# Mutating a minibinder against a bacterial GIY-YIG nuclease family protein

The target was a bacterial protein of the GIY-YIG nuclease family, or possibly one domain of it.

Target sequence: MARAFYVYILASETRELYVGITNNLARRLVQHRDGTDPYRYVFRHATTRLVHVETAGEARDAIQREKQLKGWTRRRKLALIEETNPAWDDLTVAWRIL

Starting binder, 82 residues: MHELARRFLEEARRRYPGREIELTAEVAPLSPGTYKLQFLLEVRTPFRPQGGNAYFRAPKSKVDEAIRRILAYFERQLEELQ

The site included a target strand and loop from H52 to E58, nearby D61, and the helices and loop from L80 to W95. The binder's third strand crossed it, making backbone hydrogen bonds to target T55, G57 and T84. Its second strand met target A94 and W95, and its second helix lay against target L80, E83 and T84.

All structures and binding effects were computed from models rather than measured. Each trial mutated the baseline, the best design up to that point.

## Trial 1: L to S at position 40, R to Q at position 57

This variant's predicted affinity was far lower than the starting design's. Binder L40 had rested against target W95, and binder R57 had formed a salt bridge with target D89. Serine offers little nonpolar surface and glutamine has no charge, so both contacts may have suffered. The variant could not be placed reliably and was dropped.

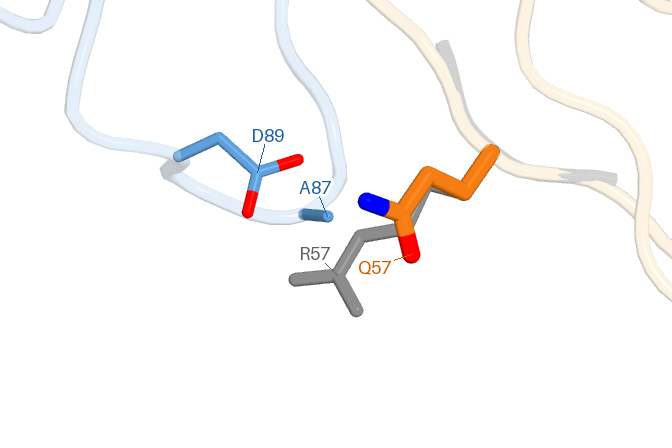
R to Q at binder position 57, overlaid on the earlier pose, with the old side chain gray, the new one orange, and target A87 and D89 blue. The close-ups each come from a single predicted structure, whose polar contacts are dashed; the text goes by what most predictions agree on, which may be fewer bonds.

## Trial 2: P to Y at position 49

Modelled against the target, this mutation brought a large gain in affinity and was carried forward. Like proline, tyrosine lay against target G57 and shared a backbone hydrogen bond with it, while binder G51 gained further backbone bonding to target T55. Proline restricts the backbone, so replacing it may have let the strands pair more comfortably.

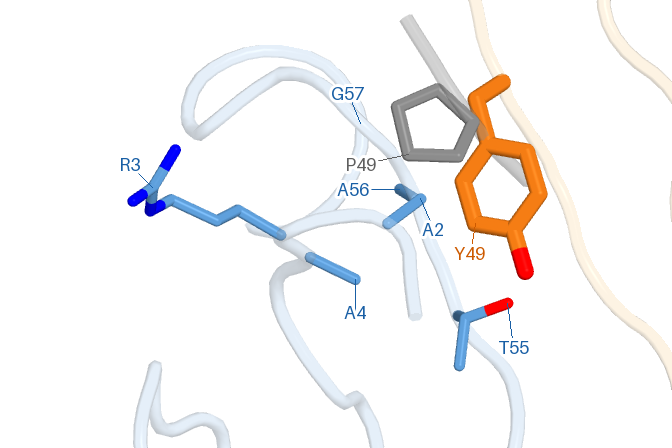
P to Y at binder position 49, with target T55, A56 and G57.

## Trial 3: R to I at position 44, N to K at position 53

The variant showed much poorer predicted binding and was discarded. Binder R44 had only grazed target A2, whereas binder N53 had hydrogen-bonded to the backbone of target V53 and touched W95. A long, charged lysine may have fitted badly there, but no dependable structure emerged to support this.

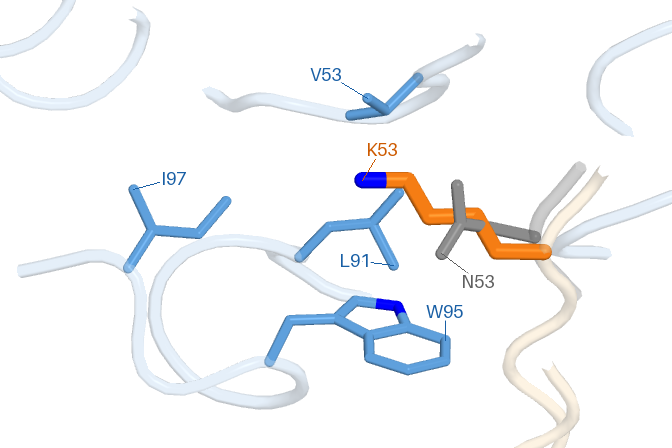
N to K at binder position 53, overlaid on the earlier pose, with target V53 and W95.

## Trial 4: R to K at position 48, R to G at position 69

Computed affinity fell far below that of the baseline, which stayed in place. Binder R48 had only skimmed target D61 in this baseline, as binder R69 had target E82 and P86. Such faint contacts did not explain the loss, and the variant's placement was uncertain. Glycine may have destabilized the binder's second helix.

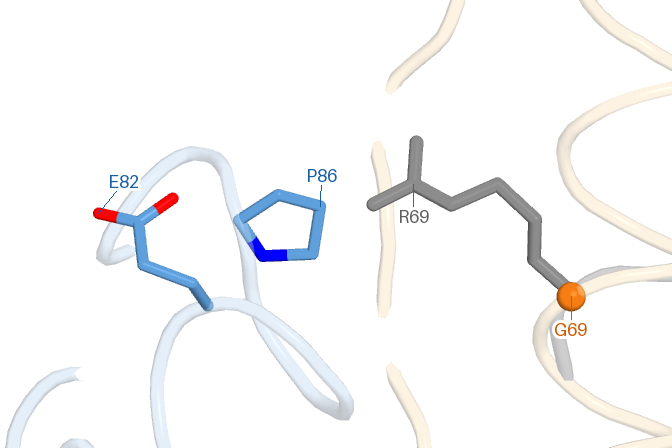
R to G at binder position 69, overlaid on the earlier pose, with target E82 and P86.

## Trial 5: Q to K at position 38, Y to P at position 49

The prediction for this pair was a large loss in affinity, and neither mutation was kept. Binder Q38 had hydrogen-bonded to the backbone of target A94 and leaned on W95. The variant had no reliable binding arrangement. Restoring proline presumably undid the earlier gain beside target G57, obscuring any effect of lysine.

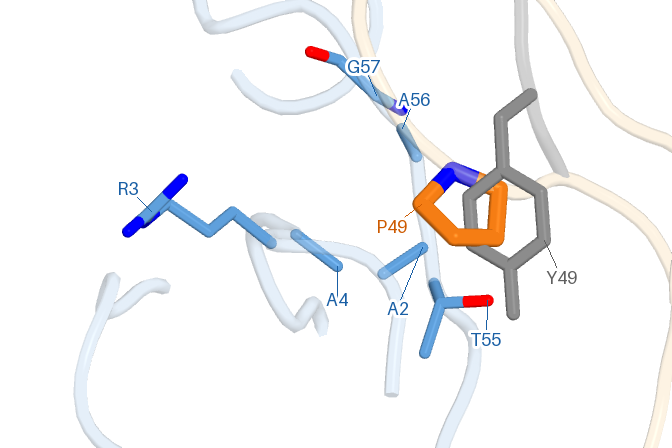
Y to P at binder position 49, overlaid on the earlier pose, with target T55, A56 and G57.

## Trial 6: Q to K at position 38, N to D at position 53

This variant showed far poorer modelled binding and was set aside. Both original binder amides had touched target W95 while hydrogen-bonding to target backbone. Charges may have been unwelcome there, and aspartate cannot donate a side-chain hydrogen bond as asparagine can. The new contacts could not be established.

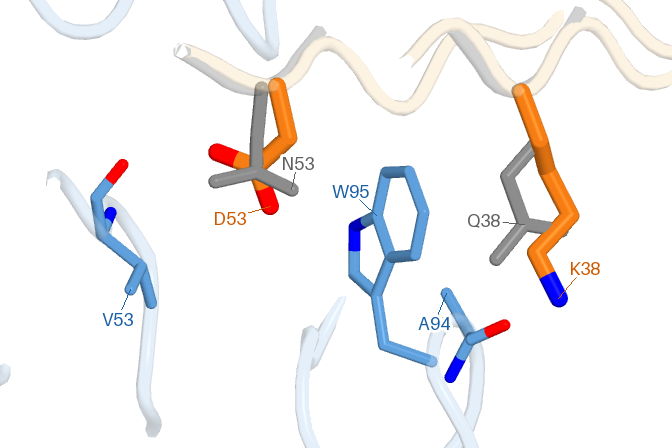
Q to K at binder position 38 and N to D at 53, overlaid on the earlier pose, with target V53, A94 and W95.

## Trial 7: Y to F at position 49, A to G at position 54

Predicted affinity was much lower, so the baseline stood. Binder position 49, beside target G57, lost its hydroxyl, and position 54 lost the methyl group that had touched target T84. Glycine may also have loosened the strand, but the variant lacked a trustworthy pose and neither mutation was tested alone.

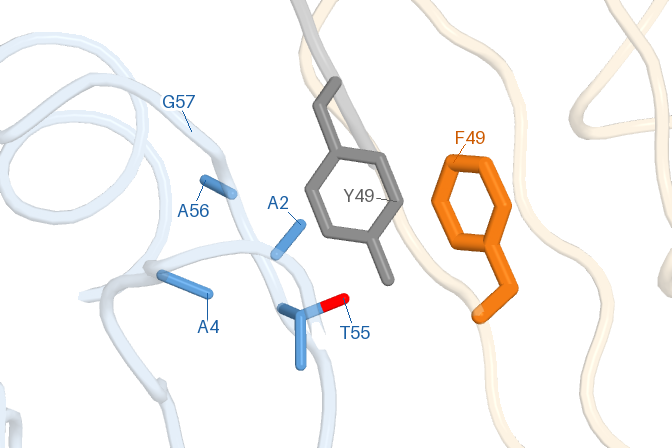
Y to F at binder position 49, overlaid on the earlier pose, with target T55, A56 and G57.

## Trial 8: L to K at position 40, Q to L at position 50

Together these gave a computed gain in affinity and entered the baseline. Binder K40 still lay against target W95, plausibly through its hydrocarbon stem. Binder Q50 had hardly reached target T55, whereas leucine settled against A56. That new nonpolar contact was a plausible, though unisolated, source of the gain.

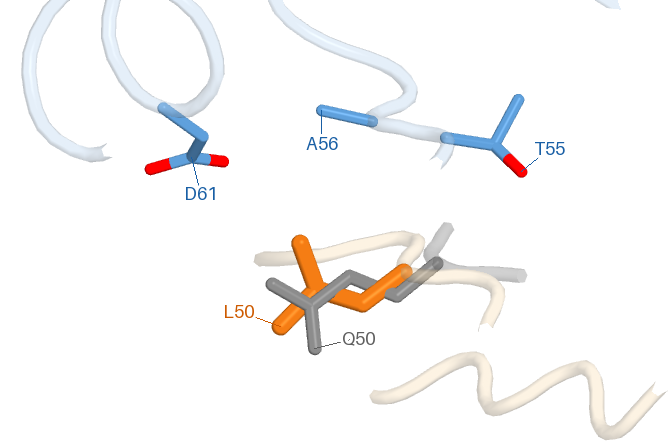
Q to L at binder position 50, with target T55, A56 and D61.

## Trial 9: R to Q at position 57, R to K at position 69

The variant showed much weaker predicted binding and was dropped. It could not be positioned with confidence. Lysine preserved the charge at binder position 69, on the fringe of target E82 and P86, while glutamine removed the charge facing target D89. As in trial 1, suspicion fell on losing that salt bridge.

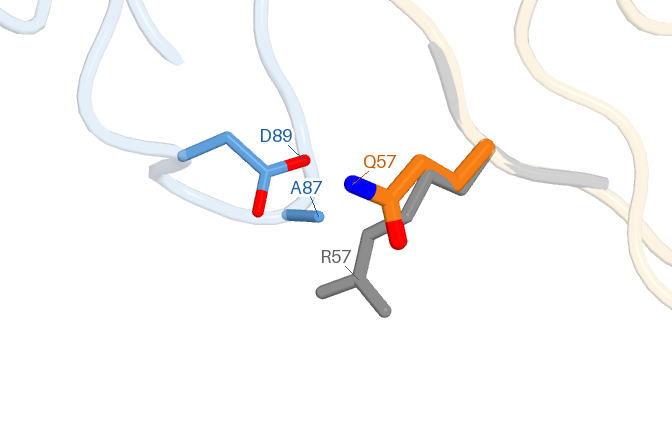
R to Q at binder position 57, overlaid on the earlier pose, with target A87 and D89.

## Trial 10: G to Y at position 52, A to V at position 54

Expected affinity was higher than the baseline's, and both mutations were kept. Binder V54 touched target T84 as alanine had, and position 52 made no consistent target contact before or after. The contacts thus offered no explanation, though tyrosine and valine both favor strands and may have steadied this one.

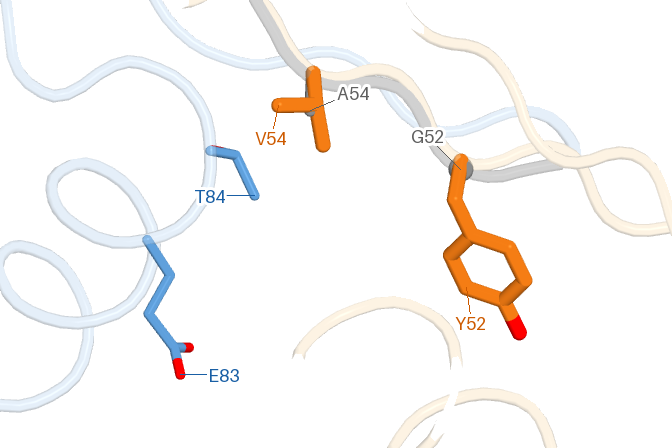
G to Y at binder position 52 and A to V at 54, with target E83 and T84.

## Trial 11: F to Q at position 56, Y to G at position 73

The modelled result was a large loss in affinity, and the pair was rejected. Binder F56 had covered target E83, T84 and P86; glutamine retained P86 and hydrogen-bonded to the E83 backbone. Binder Y73 had covered target L80, E83 and T84; glycine scarcely reached E83.

Elsewhere, binder K36 and Y55 replaced K40 and N53 against target W95, and binder Q38 lost its bond to target A94. Removing both rings apparently cost more than the rearranged contacts returned.

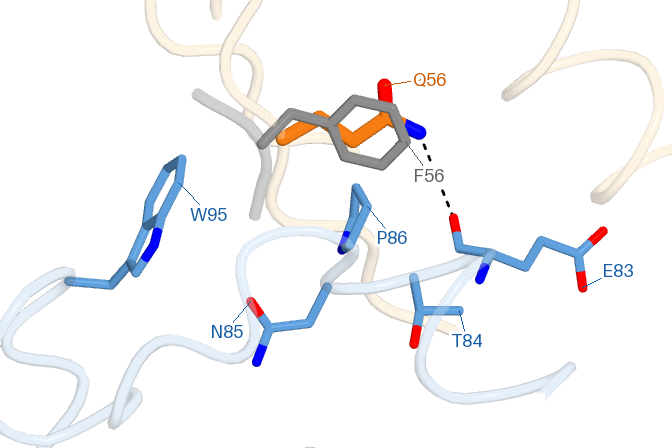
F to Q at binder position 56, with target E83, T84 and P86.

## Trial 12: K to R at position 40, R to K at position 57

This variant showed essentially unchanged predicted binding, so the baseline remained. Binder R40 still touched target W95, and binder K57 preserved the salt bridge to target D89. Set beside the glutamine variants, this suggested that positive charge mattered more at position 57 than arginine's shape.

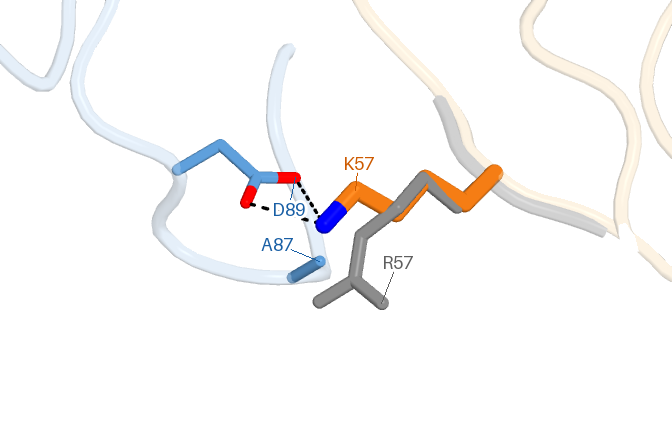
R to K at binder position 57, with target A87 and D89.

## Trial 13: R to L at position 19, N to Q at position 53

Computed affinity was higher, making this the new baseline. Binder position 19, in a loop, had no lasting target contact in either form. Binder Q53 stayed against target W95 but lacked asparagine's bond to V53. Meanwhile, binder Y49 gained contact with target A56, and binder K40 left target W95. These mixed changes did not clearly explain the gain.

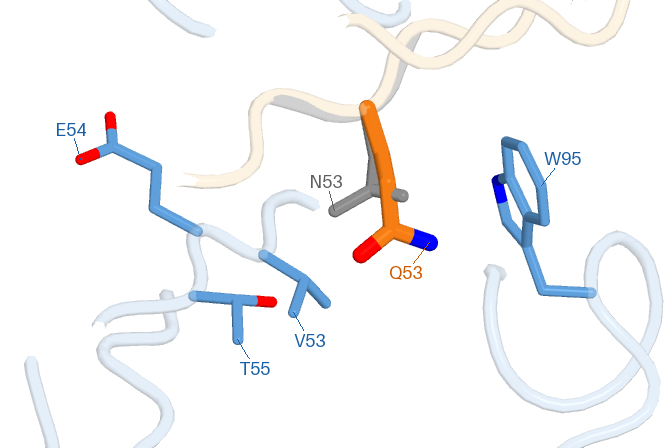
N to Q at binder position 53, with target V53, E54, T55 and W95.

## Trial 14: Q to P at position 38, Q to N at position 53

The prediction was no appreciable change in affinity, and the baseline held. Binder P38 touched target W95 but gave up the hydrogen bond to A94, while binder N53 recovered its bond to target V53. The effects may have cancelled, or both may have been small.

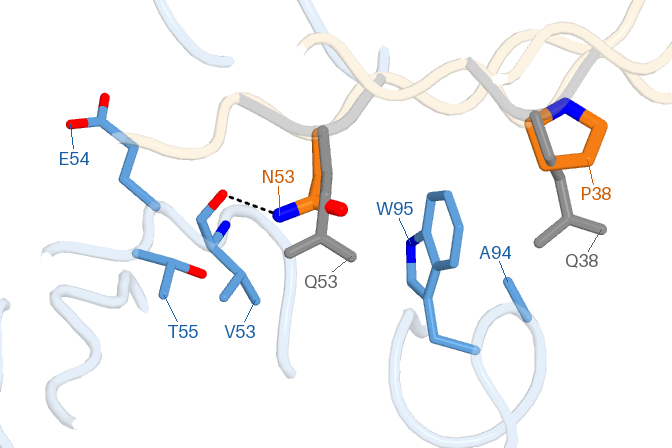
Q to P at binder position 38 and Q to N at 53, with target V53, A94 and W95.

## Trial 15: Q to L at position 38, L to W at position 50

The variant showed about the same modelled binding and was not adopted. Binder L38 kept contact with target W95 without bonding to A94. Binder W50 traded leucine's contact with target A56 for glancing ones with T55 and D61. Neither lost interaction therefore appeared indispensable.

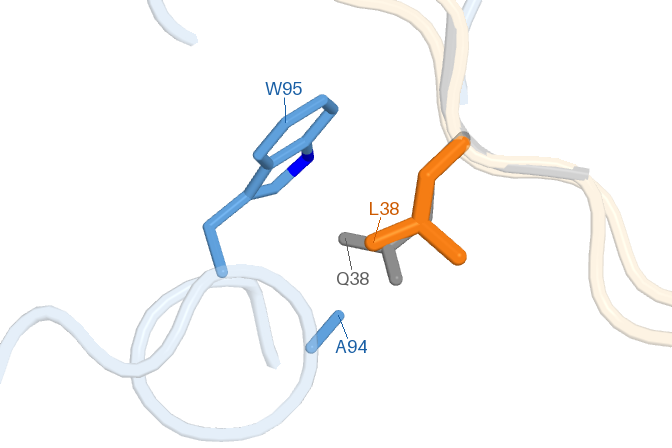
Q to L at binder position 38, with target A94 and W95.

## Trial 16: Q to V at position 38, R to Q at position 48

Predicted affinity was lower than the baseline's, and both mutations were dropped. Binder V38 retained target W95 but not the A94 bond, and binder Q48 only brushed target D61, where arginine had formed a salt bridge. Since losing the A94 bond had been tolerated before, the missing charge seemed the likelier cause.

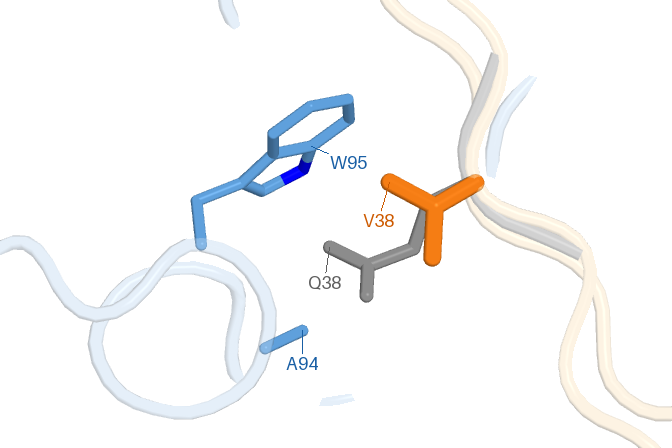
Q to V at binder position 38, with target A94 and W95.

## Trial 17: S to E at position 31, L to F at position 50

This pair produced no real change in computed affinity, leaving the baseline in place. Neither residue at binder position 31 engaged the target steadily. Binder F50 kept contact with target A56 and also reached D61, so touching more of the target brought no evident benefit.

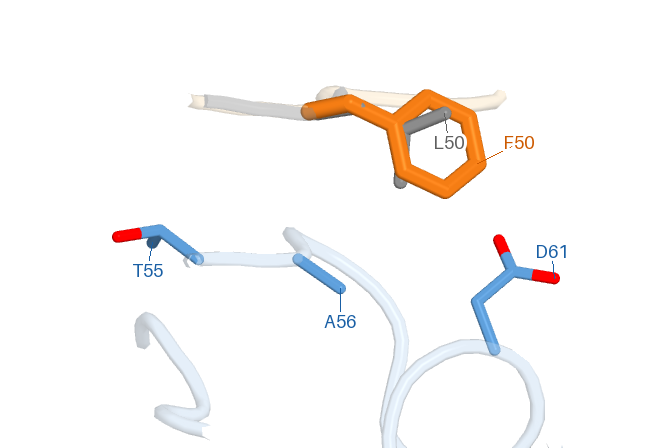
L to F at binder position 50, with target T55, A56 and D61.

## The resulting design

The best design came from trial 13, with a confidently modelled interface and far better predicted binding than the start. Its new residues were L19, K40, Y49, L50, Y52, Q53 and V54. Only Y49 had been tested alone.

Final sequence: MHELARRFLEEARRRYPGLEIELTAEVAPLSPGTYKLQFKLEVRTPFRYLGYQVYFRAPKSKVDEAIRRILAYFERQLEELQ

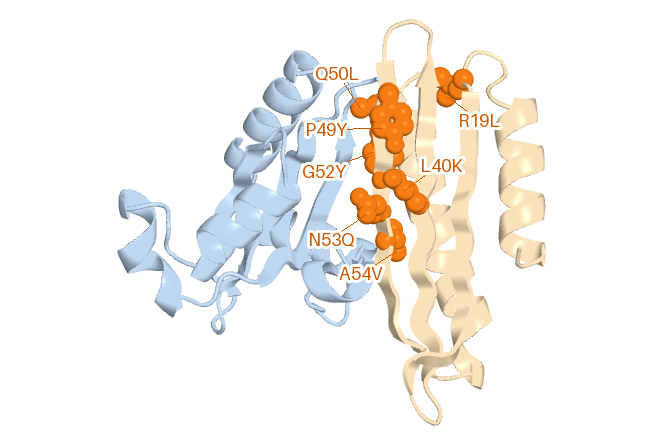
The final complex, with the target pale blue, the binder pale orange, and side chains that differ from the start as orange spheres.

## What this target wants from a binder

The predictions favored a binder strand whose positions 49, 51 and 55 made backbone hydrogen bonds to target G57, T55 and T84. Along it, they preferred tyrosine to proline at 49, and the strand-forming pair of Y52 and V54. Leucine suited position 50, with larger rings offering no clear advantage.

Around that strand, the favored designs kept binder F56 and Y73 against the target surface from L80 to P86, and binder Y55 against target D89, L91 and A94. Positive side chains at binder positions 48, 57 and 76 met target D61, D89 and E83, respectively, although 76, like 55, was never varied. Beside target W95, the models accepted a neutral amide at binder position 53, glutamine, leucine or proline at 38, and leucine, lysine or arginine at 40.

The changes to avoid, mostly inferred from paired mutations, were neutralizing binder position 48 or 57, charging 38 or 53, removing the rings at 56 and 73, and introducing glycine into the contacting strand or helix. Each accompanied weaker predicted binding.